# Side-chain requirements for a nanobody against a Chloracidobacterium anti-sigma factor

The site on the anti-sigma regulatory factor (Ser/Thr protein kinase) from Chloracidobacterium poses a mixed chemical problem. A strand and a neighbouring helix present acidic side chains, nonpolar groups and backbone hydrogen-bonding partners close together. A binder has to cover the nonpolar surface without stranding the polar groups beside it. All structures and outcomes here are computed by a structural model, and none is verified by measurement.

Target sequence: MSANVPKRIELEIPIAHDNELEAARVAEQLATEIHLGPDCLAEIKMALVEGILNAFEHSGSTIPKVRVEFAVHDEELEVVVQDFGQGFDPSERPSLRPLQRRGYGRMLMESLMDDVKYFTSPQGTRLVMKKRLPKCA

Starting nanobody (VHH) sequence: QVQLQESGGGLVQPGGSLRLSCAASGTIVKDTVMGWYRQAPGKERELVASILFVGSTSYAESVEGRFTISRDNVKNTLYLQMNSLKPEDTAMYYCRDQLSDSWGQGTQVTVSS

A model of the two together, with the target as the first chain:
């Protein structure tokens, strides 16, 4: 078997004032466990908080929570932020433009993380961010 | 080393209740992300309930409203109160310290008439 079993942390965060900070606190604890340097941790926390706040704003759905997952693979941290918003406006689905409020946020996350992708469906939006761990000594 | 030991499983009738306990050593339950997982025969292990180090809780949809996760910081013990049990809750239940990726040995819960 060639795959490492990843360390995985799974959070569900109620949409409420300052609850994004719980995920940032988990990132801090994870950094201690996997020995992230302070600059990398700061970048991951900034990207994480931005992603969660965007999810809080977009999840004006019947499910008032956001799911956050951390997975440590081999030499990569994967952070997933999942909201449970309702489906797409079909006229906006093909758009490559970010939501207007978050246009700056997407560019910020891309400057902080090594890969940033959005996956949008009728069940919500899934943001996947990745950071290469060898950079984080 | 982190050591986690579950207890409290058993055979129970549908509609019944059980309380699972997870005694921890080598870690402090309030300072980590603790969770209960279960694995039914032939199924993948799934997260059932979790509690953040600050006390926020979350649950799988299949158990929400019936199960309650809690911890006793004096005894350093995690609990899962399981009410209104159904046959589909039959599984081996594990506690896990998510940050250290440490697992207990599991306790069997069987719900049958």

Numbering runs sequentially along each chain and follows no antibody scheme. In the starting model, binder Y37, R96 and Q98 hydrogen-bond to the target strand at R8 and E10, while CDR2 meets the helix at target E22, R25 and V26. Each variant is built on the running best, initially the starting design, and compared with it.

## S58D

Binder S58, in CDR2, rests against target E12. The predicted effect of S58D on binding is downward.

The variant has no reliable bound pose. Aspartate would set a negative charge beside the glutamate, so repulsion is a likely cause. The edit is dropped.

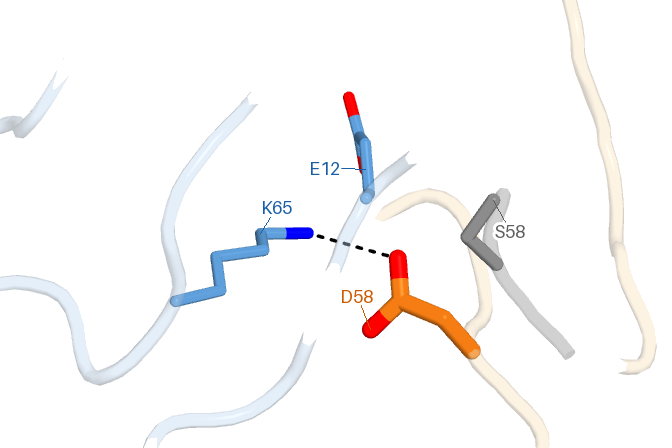
S58D near target E12 and K65, with the old side chain in gray, the new one in orange and target residues in blue. The close-ups each come from a single predicted structure, whose polar contacts are dashed; some don't hold up in repeat predictions, and the text doesn't count them.

## L99H

Binder L99, in CDR3, contacts target I9 on the strand and Q29 on the helix. Predicted affinity for the L99H variant goes down.

The model cannot place this variant with confidence. A polar, rigid imidazole probably fills the space between strand and helix less well than leucine, which is retained.

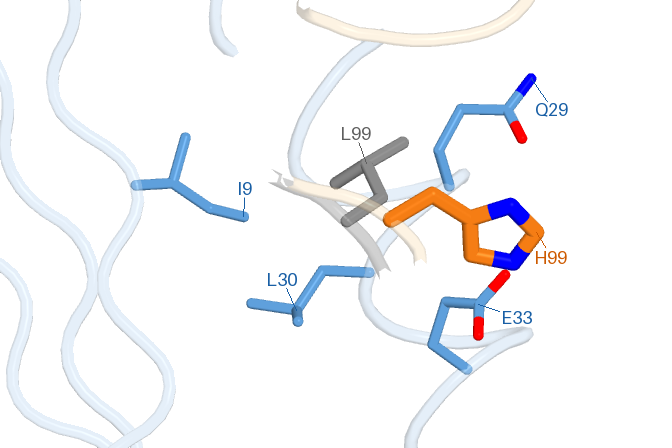
L99H, laid onto the earlier design's pose, with target I9, Q29, L30 and E33.

## L52N

Binder L52, in CDR2, lies against target L11 and E22. With L52N in place, the binder is expected to hold the target more loosely.

No dependable pose emerges. Asparagine is close to leucine in size, which suggests that the loss of nonpolar character matters here. The starting design remains the running best.

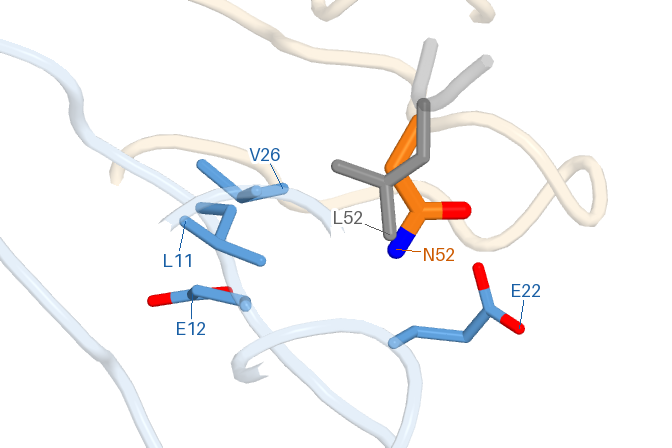
L52N with target L11, E12, E22 and V26.

## S58Y

Tyrosine replaces the small binder serine that touches target E12. The modelled binding outlook for S58Y is negative.

The placement of the binder becomes uncertain. Tyrosine is uncharged, so bulk against the strand is the more plausible difficulty. Serine stays.

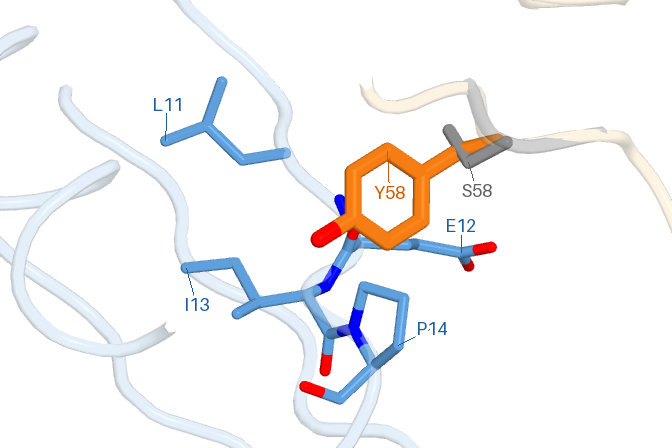
S58Y, laid onto the earlier design's pose, with target L11, E12, I13 and P14.

## S50N

Binder S50, in CDR2, has no consistent contact with the target. Introduced into the running best, S50N produces a large predicted gain in binding.

N50 rests against target E12 and hydrogen-bonds to its backbone. Nearby, binder L47 now meets target E12, binder S58 reaches target P14, and the backbone of binder V54 bonds to target E22. The longer, neutral amide appears to span a gap that serine cannot, seating the whole loop against the target. S50N is carried forward.

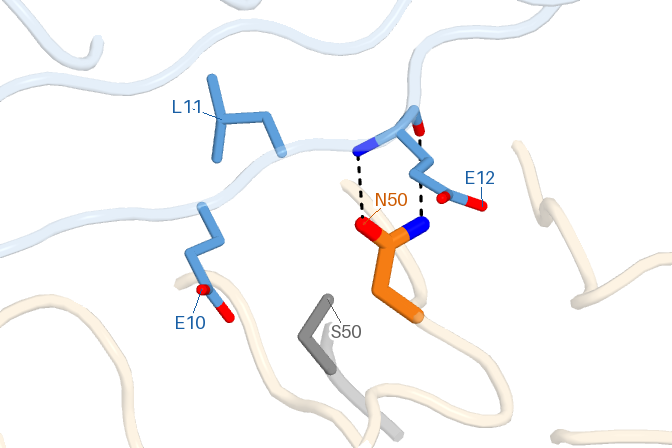
S50N with target E10, L11 and E12.

## Q98Y

Binder Q98, in CDR3, contacts target E10 and hydrogen-bonds to its backbone. For Q98Y, predicted binding moves sharply downward.

Y98 keeps the backbone bond and lies against target I9 and L11. Binder N50 also reaches L11, and binder D101 forms a salt bridge with target K7, although binder R96 comes close to that same positive charge. Binder V33, Y37 and F53 lose their respective interactions with target L11, E10 and E22. The ring seems to shift the binder, giving up more than it adds. The edit is dropped.

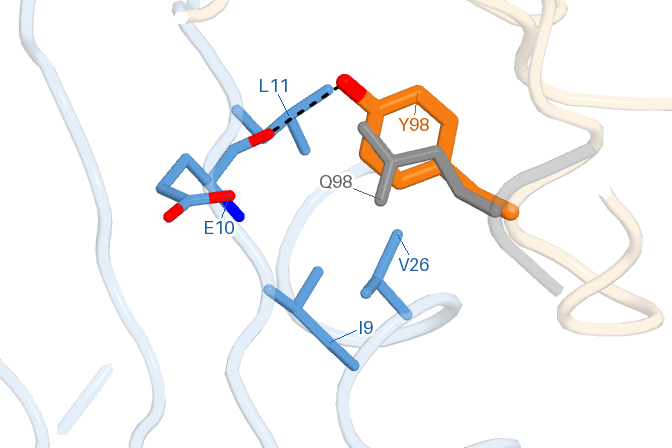
Q98Y, with the old binder laid onto the new pose, beside target I9, E10, L11 and V26.

## S100N

Binder S100, in CDR3, only grazes target K7. Predicted affinity for the S100N variant falls.

N100 makes no lasting contact with the target, and the contacts do not explain the decline. The S50N design remains the running best.

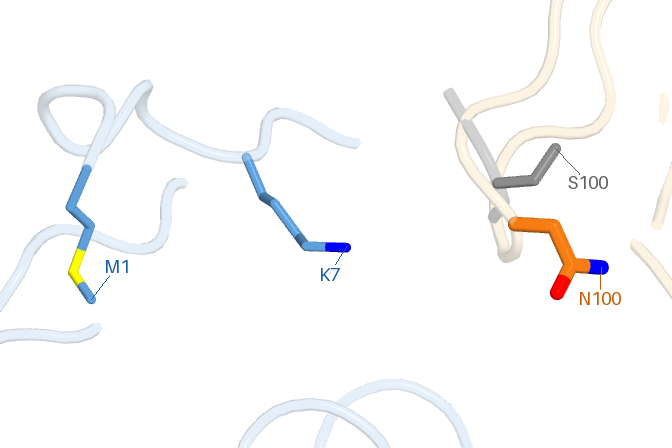
S100N with target M1 and K7.

## V54R

Binder V54, in CDR2, touches target E22 and hydrogen-bonds to it through its own backbone. Once V54R is introduced, the binder is predicted to bind more tightly.

R54 preserves those interactions and adds a salt bridge to E22. It also lies along target D18, bonding to its backbone, and hydrogen-bonds to target N19, as binder S56 now does too. A long, positive hydrogen-bond donor plausibly suits this acidic end of the helix. The running best becomes S50N+V54R.

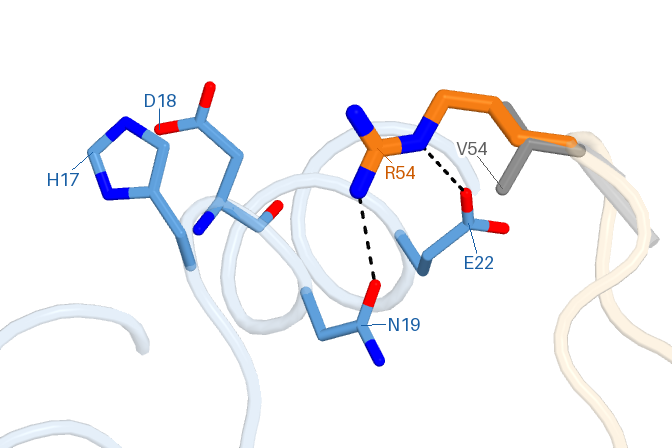
V54R with target H17, D18, N19 and E22.

## N50E

Binder N50 sits against target E12 and bonds to its backbone. The computed binding outlook for N50E is strongly negative.

The model finds no trustworthy pose. Glutamate lacks the amide's hydrogen-bond donor and would bring like charge toward target E10 and E12, and either change could account for the loss. Asparagine is retained.

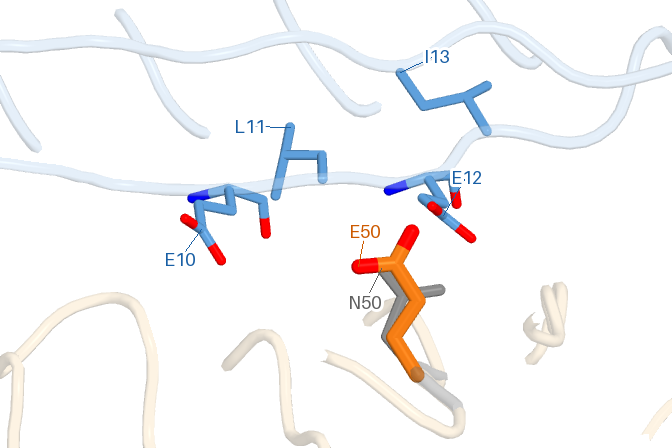
N50E, laid onto the earlier design's pose, with target E10, L11, E12 and I13.

## S58Y revisited

In the running best, binder S58 hydrogen-bonds to target E12 and touches both E12 and P14. In this setting, S58Y produces a large predicted loss in binding.

The pose is again unresolved. Together with S58D, the result suggests a snug position suited to a small, neutral side chain. The edit is dropped.

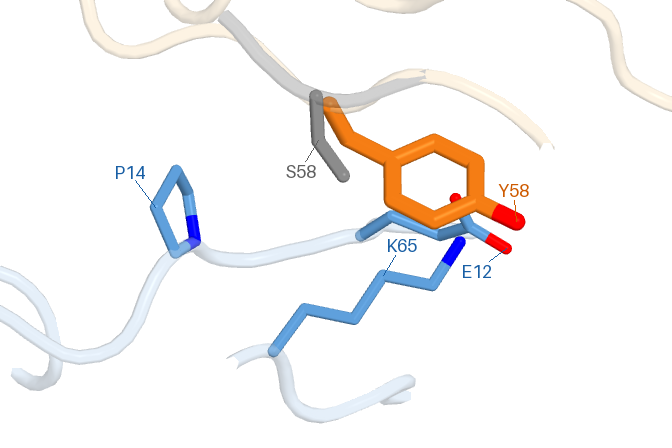
S58Y, laid onto the earlier design's pose, with target E12, P14 and K65.

## D31N

Binder D31, in CDR1, makes only glancing contact with target R25. D31N leaves predicted binding about level.

N31 brushes R25 just as lightly. The opposite charges of aspartate and arginine apparently contribute little at this edge of the interface. The running best keeps D31.

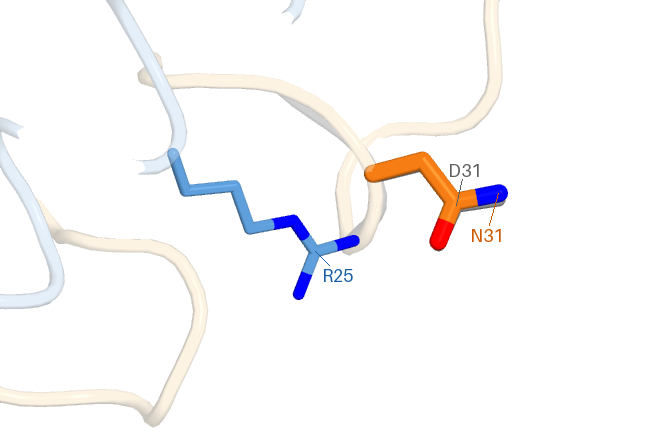
D31N with target R25.

## L52K

Binder L52 now lies against target I13 and E22. Predicted affinity for the L52K variant drops steeply.

No convincing pose is found. Although lysine could in principle pair with E22, it probably buries a charge where the target calls for nonpolar contact. Leucine stays.

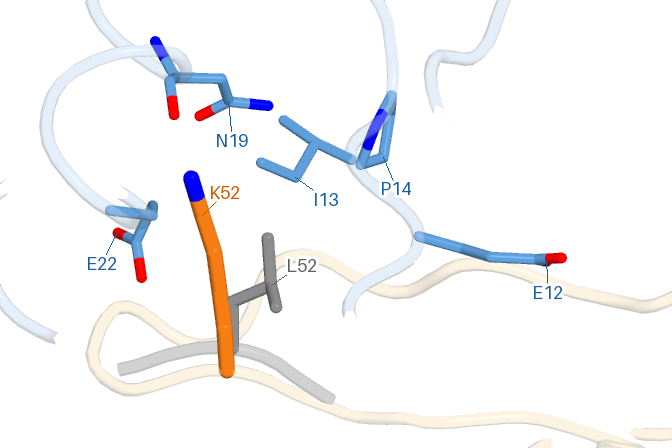
L52K, laid onto the earlier design's pose, with target E12, I13, P14, N19 and E22.

## L52N revisited

Asparagine replaces the same binder leucine between target I13 and E22. With L52N, the binder is expected to bind far more loosely.

The variant again lacks a reliable placement. Both charged and neutral polar replacements fare poorly, consistent with a hydrophobic requirement that the added hydrogen bonds nearby do not relieve. The edit is dropped.

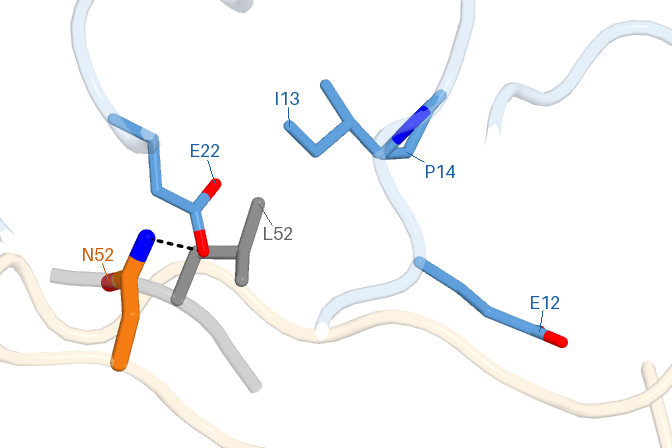
L52N with target E12, I13, P14 and E22.

## N50S

This edit returns binder N50, the partner of the target E12 backbone, to serine while keeping R54. The predicted binding outlook for N50S is strongly negative.

S50 scarcely reaches E12, and binder S58 loses its hydrogen bond to E12 and its contact with target P14. The reversion supports the inference that N50 positions its neighbours, a role R54 does not replace. N50 is kept.

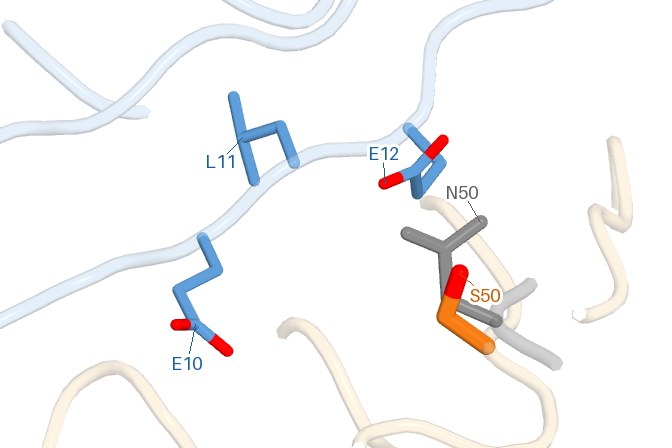
N50S with target E10, L11 and E12.

## L99R

In the running best, binder L99 contacts target V26 and Q29. Introducing L99R produces a predicted loss in binding.

R99 still touches Q29, forms a salt bridge with target E33 and bonds through its backbone to target K7. Binder D31 gains a backbone bond to Q29, and binder L52 meets target L11. However, position 99 no longer covers V26, and binder R54 loses its bond to the target D18 backbone. As with histidine, a polar side chain seems a poor exchange for leucine's nonpolar fit. The edit is dropped.

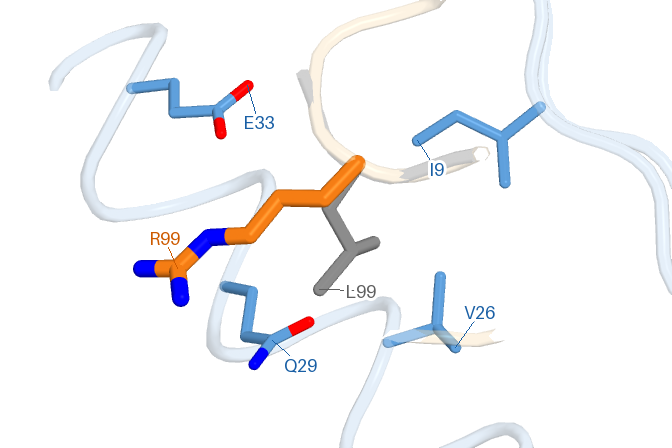
L99R with target I9, V26, Q29 and E33.

## The resulting design

The overall best is S50N+V54R. Its predicted binding is far better than that of the starting design, and its modelled interface is moderately confident.

Final sequence: QVQLQESGGGLVQPGGSLRLSCAASGTIVKDTVMGWYRQAPGKERELVANILFRGSTSYAESVEGRFTISRDNVKNTLYLQMNSLKPEDTAMYYCRDQLSDSWGQGTQVTVSS

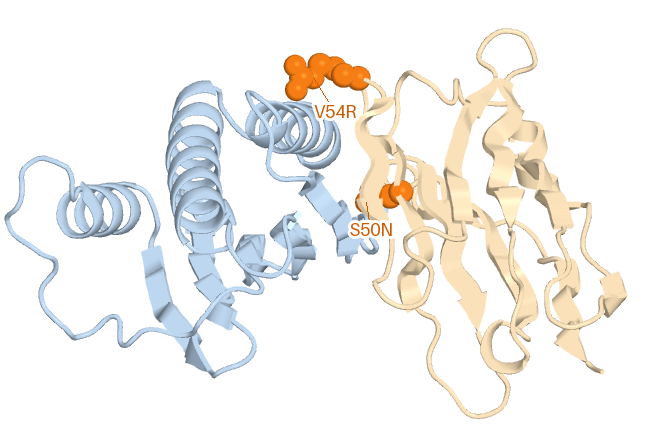
The whole final complex, with the target in pale blue, the binder in pale orange and the side chains that differ from the start as orange spheres.

## What the predictions favor

Along the strand, the predictions favor neutral hydrogen-bonding side chains of matched length: binder N50 at the target E12 backbone, a small S58 beside target E12 and P14, and Q98 at target E10. Binder Y37 and R96 extend these bonds to target E10 and R8, though neither is varied.

Between strand and helix, they favor nonpolar side chains: binder L52 against target I13 and E22, and L99 against target V26 and Q29. The untested binder V33 and F53 add cover over target L11 and the helix. Positive charge is favored at binder position 54, where arginine reaches target D18, N19 and E22.

The predictions disfavor acids at binder positions 50 and 58, shortening 50 to serine, tyrosine at 58 or 98, asparagine at 100, and polar replacements for either leucine, even when a new salt bridge results.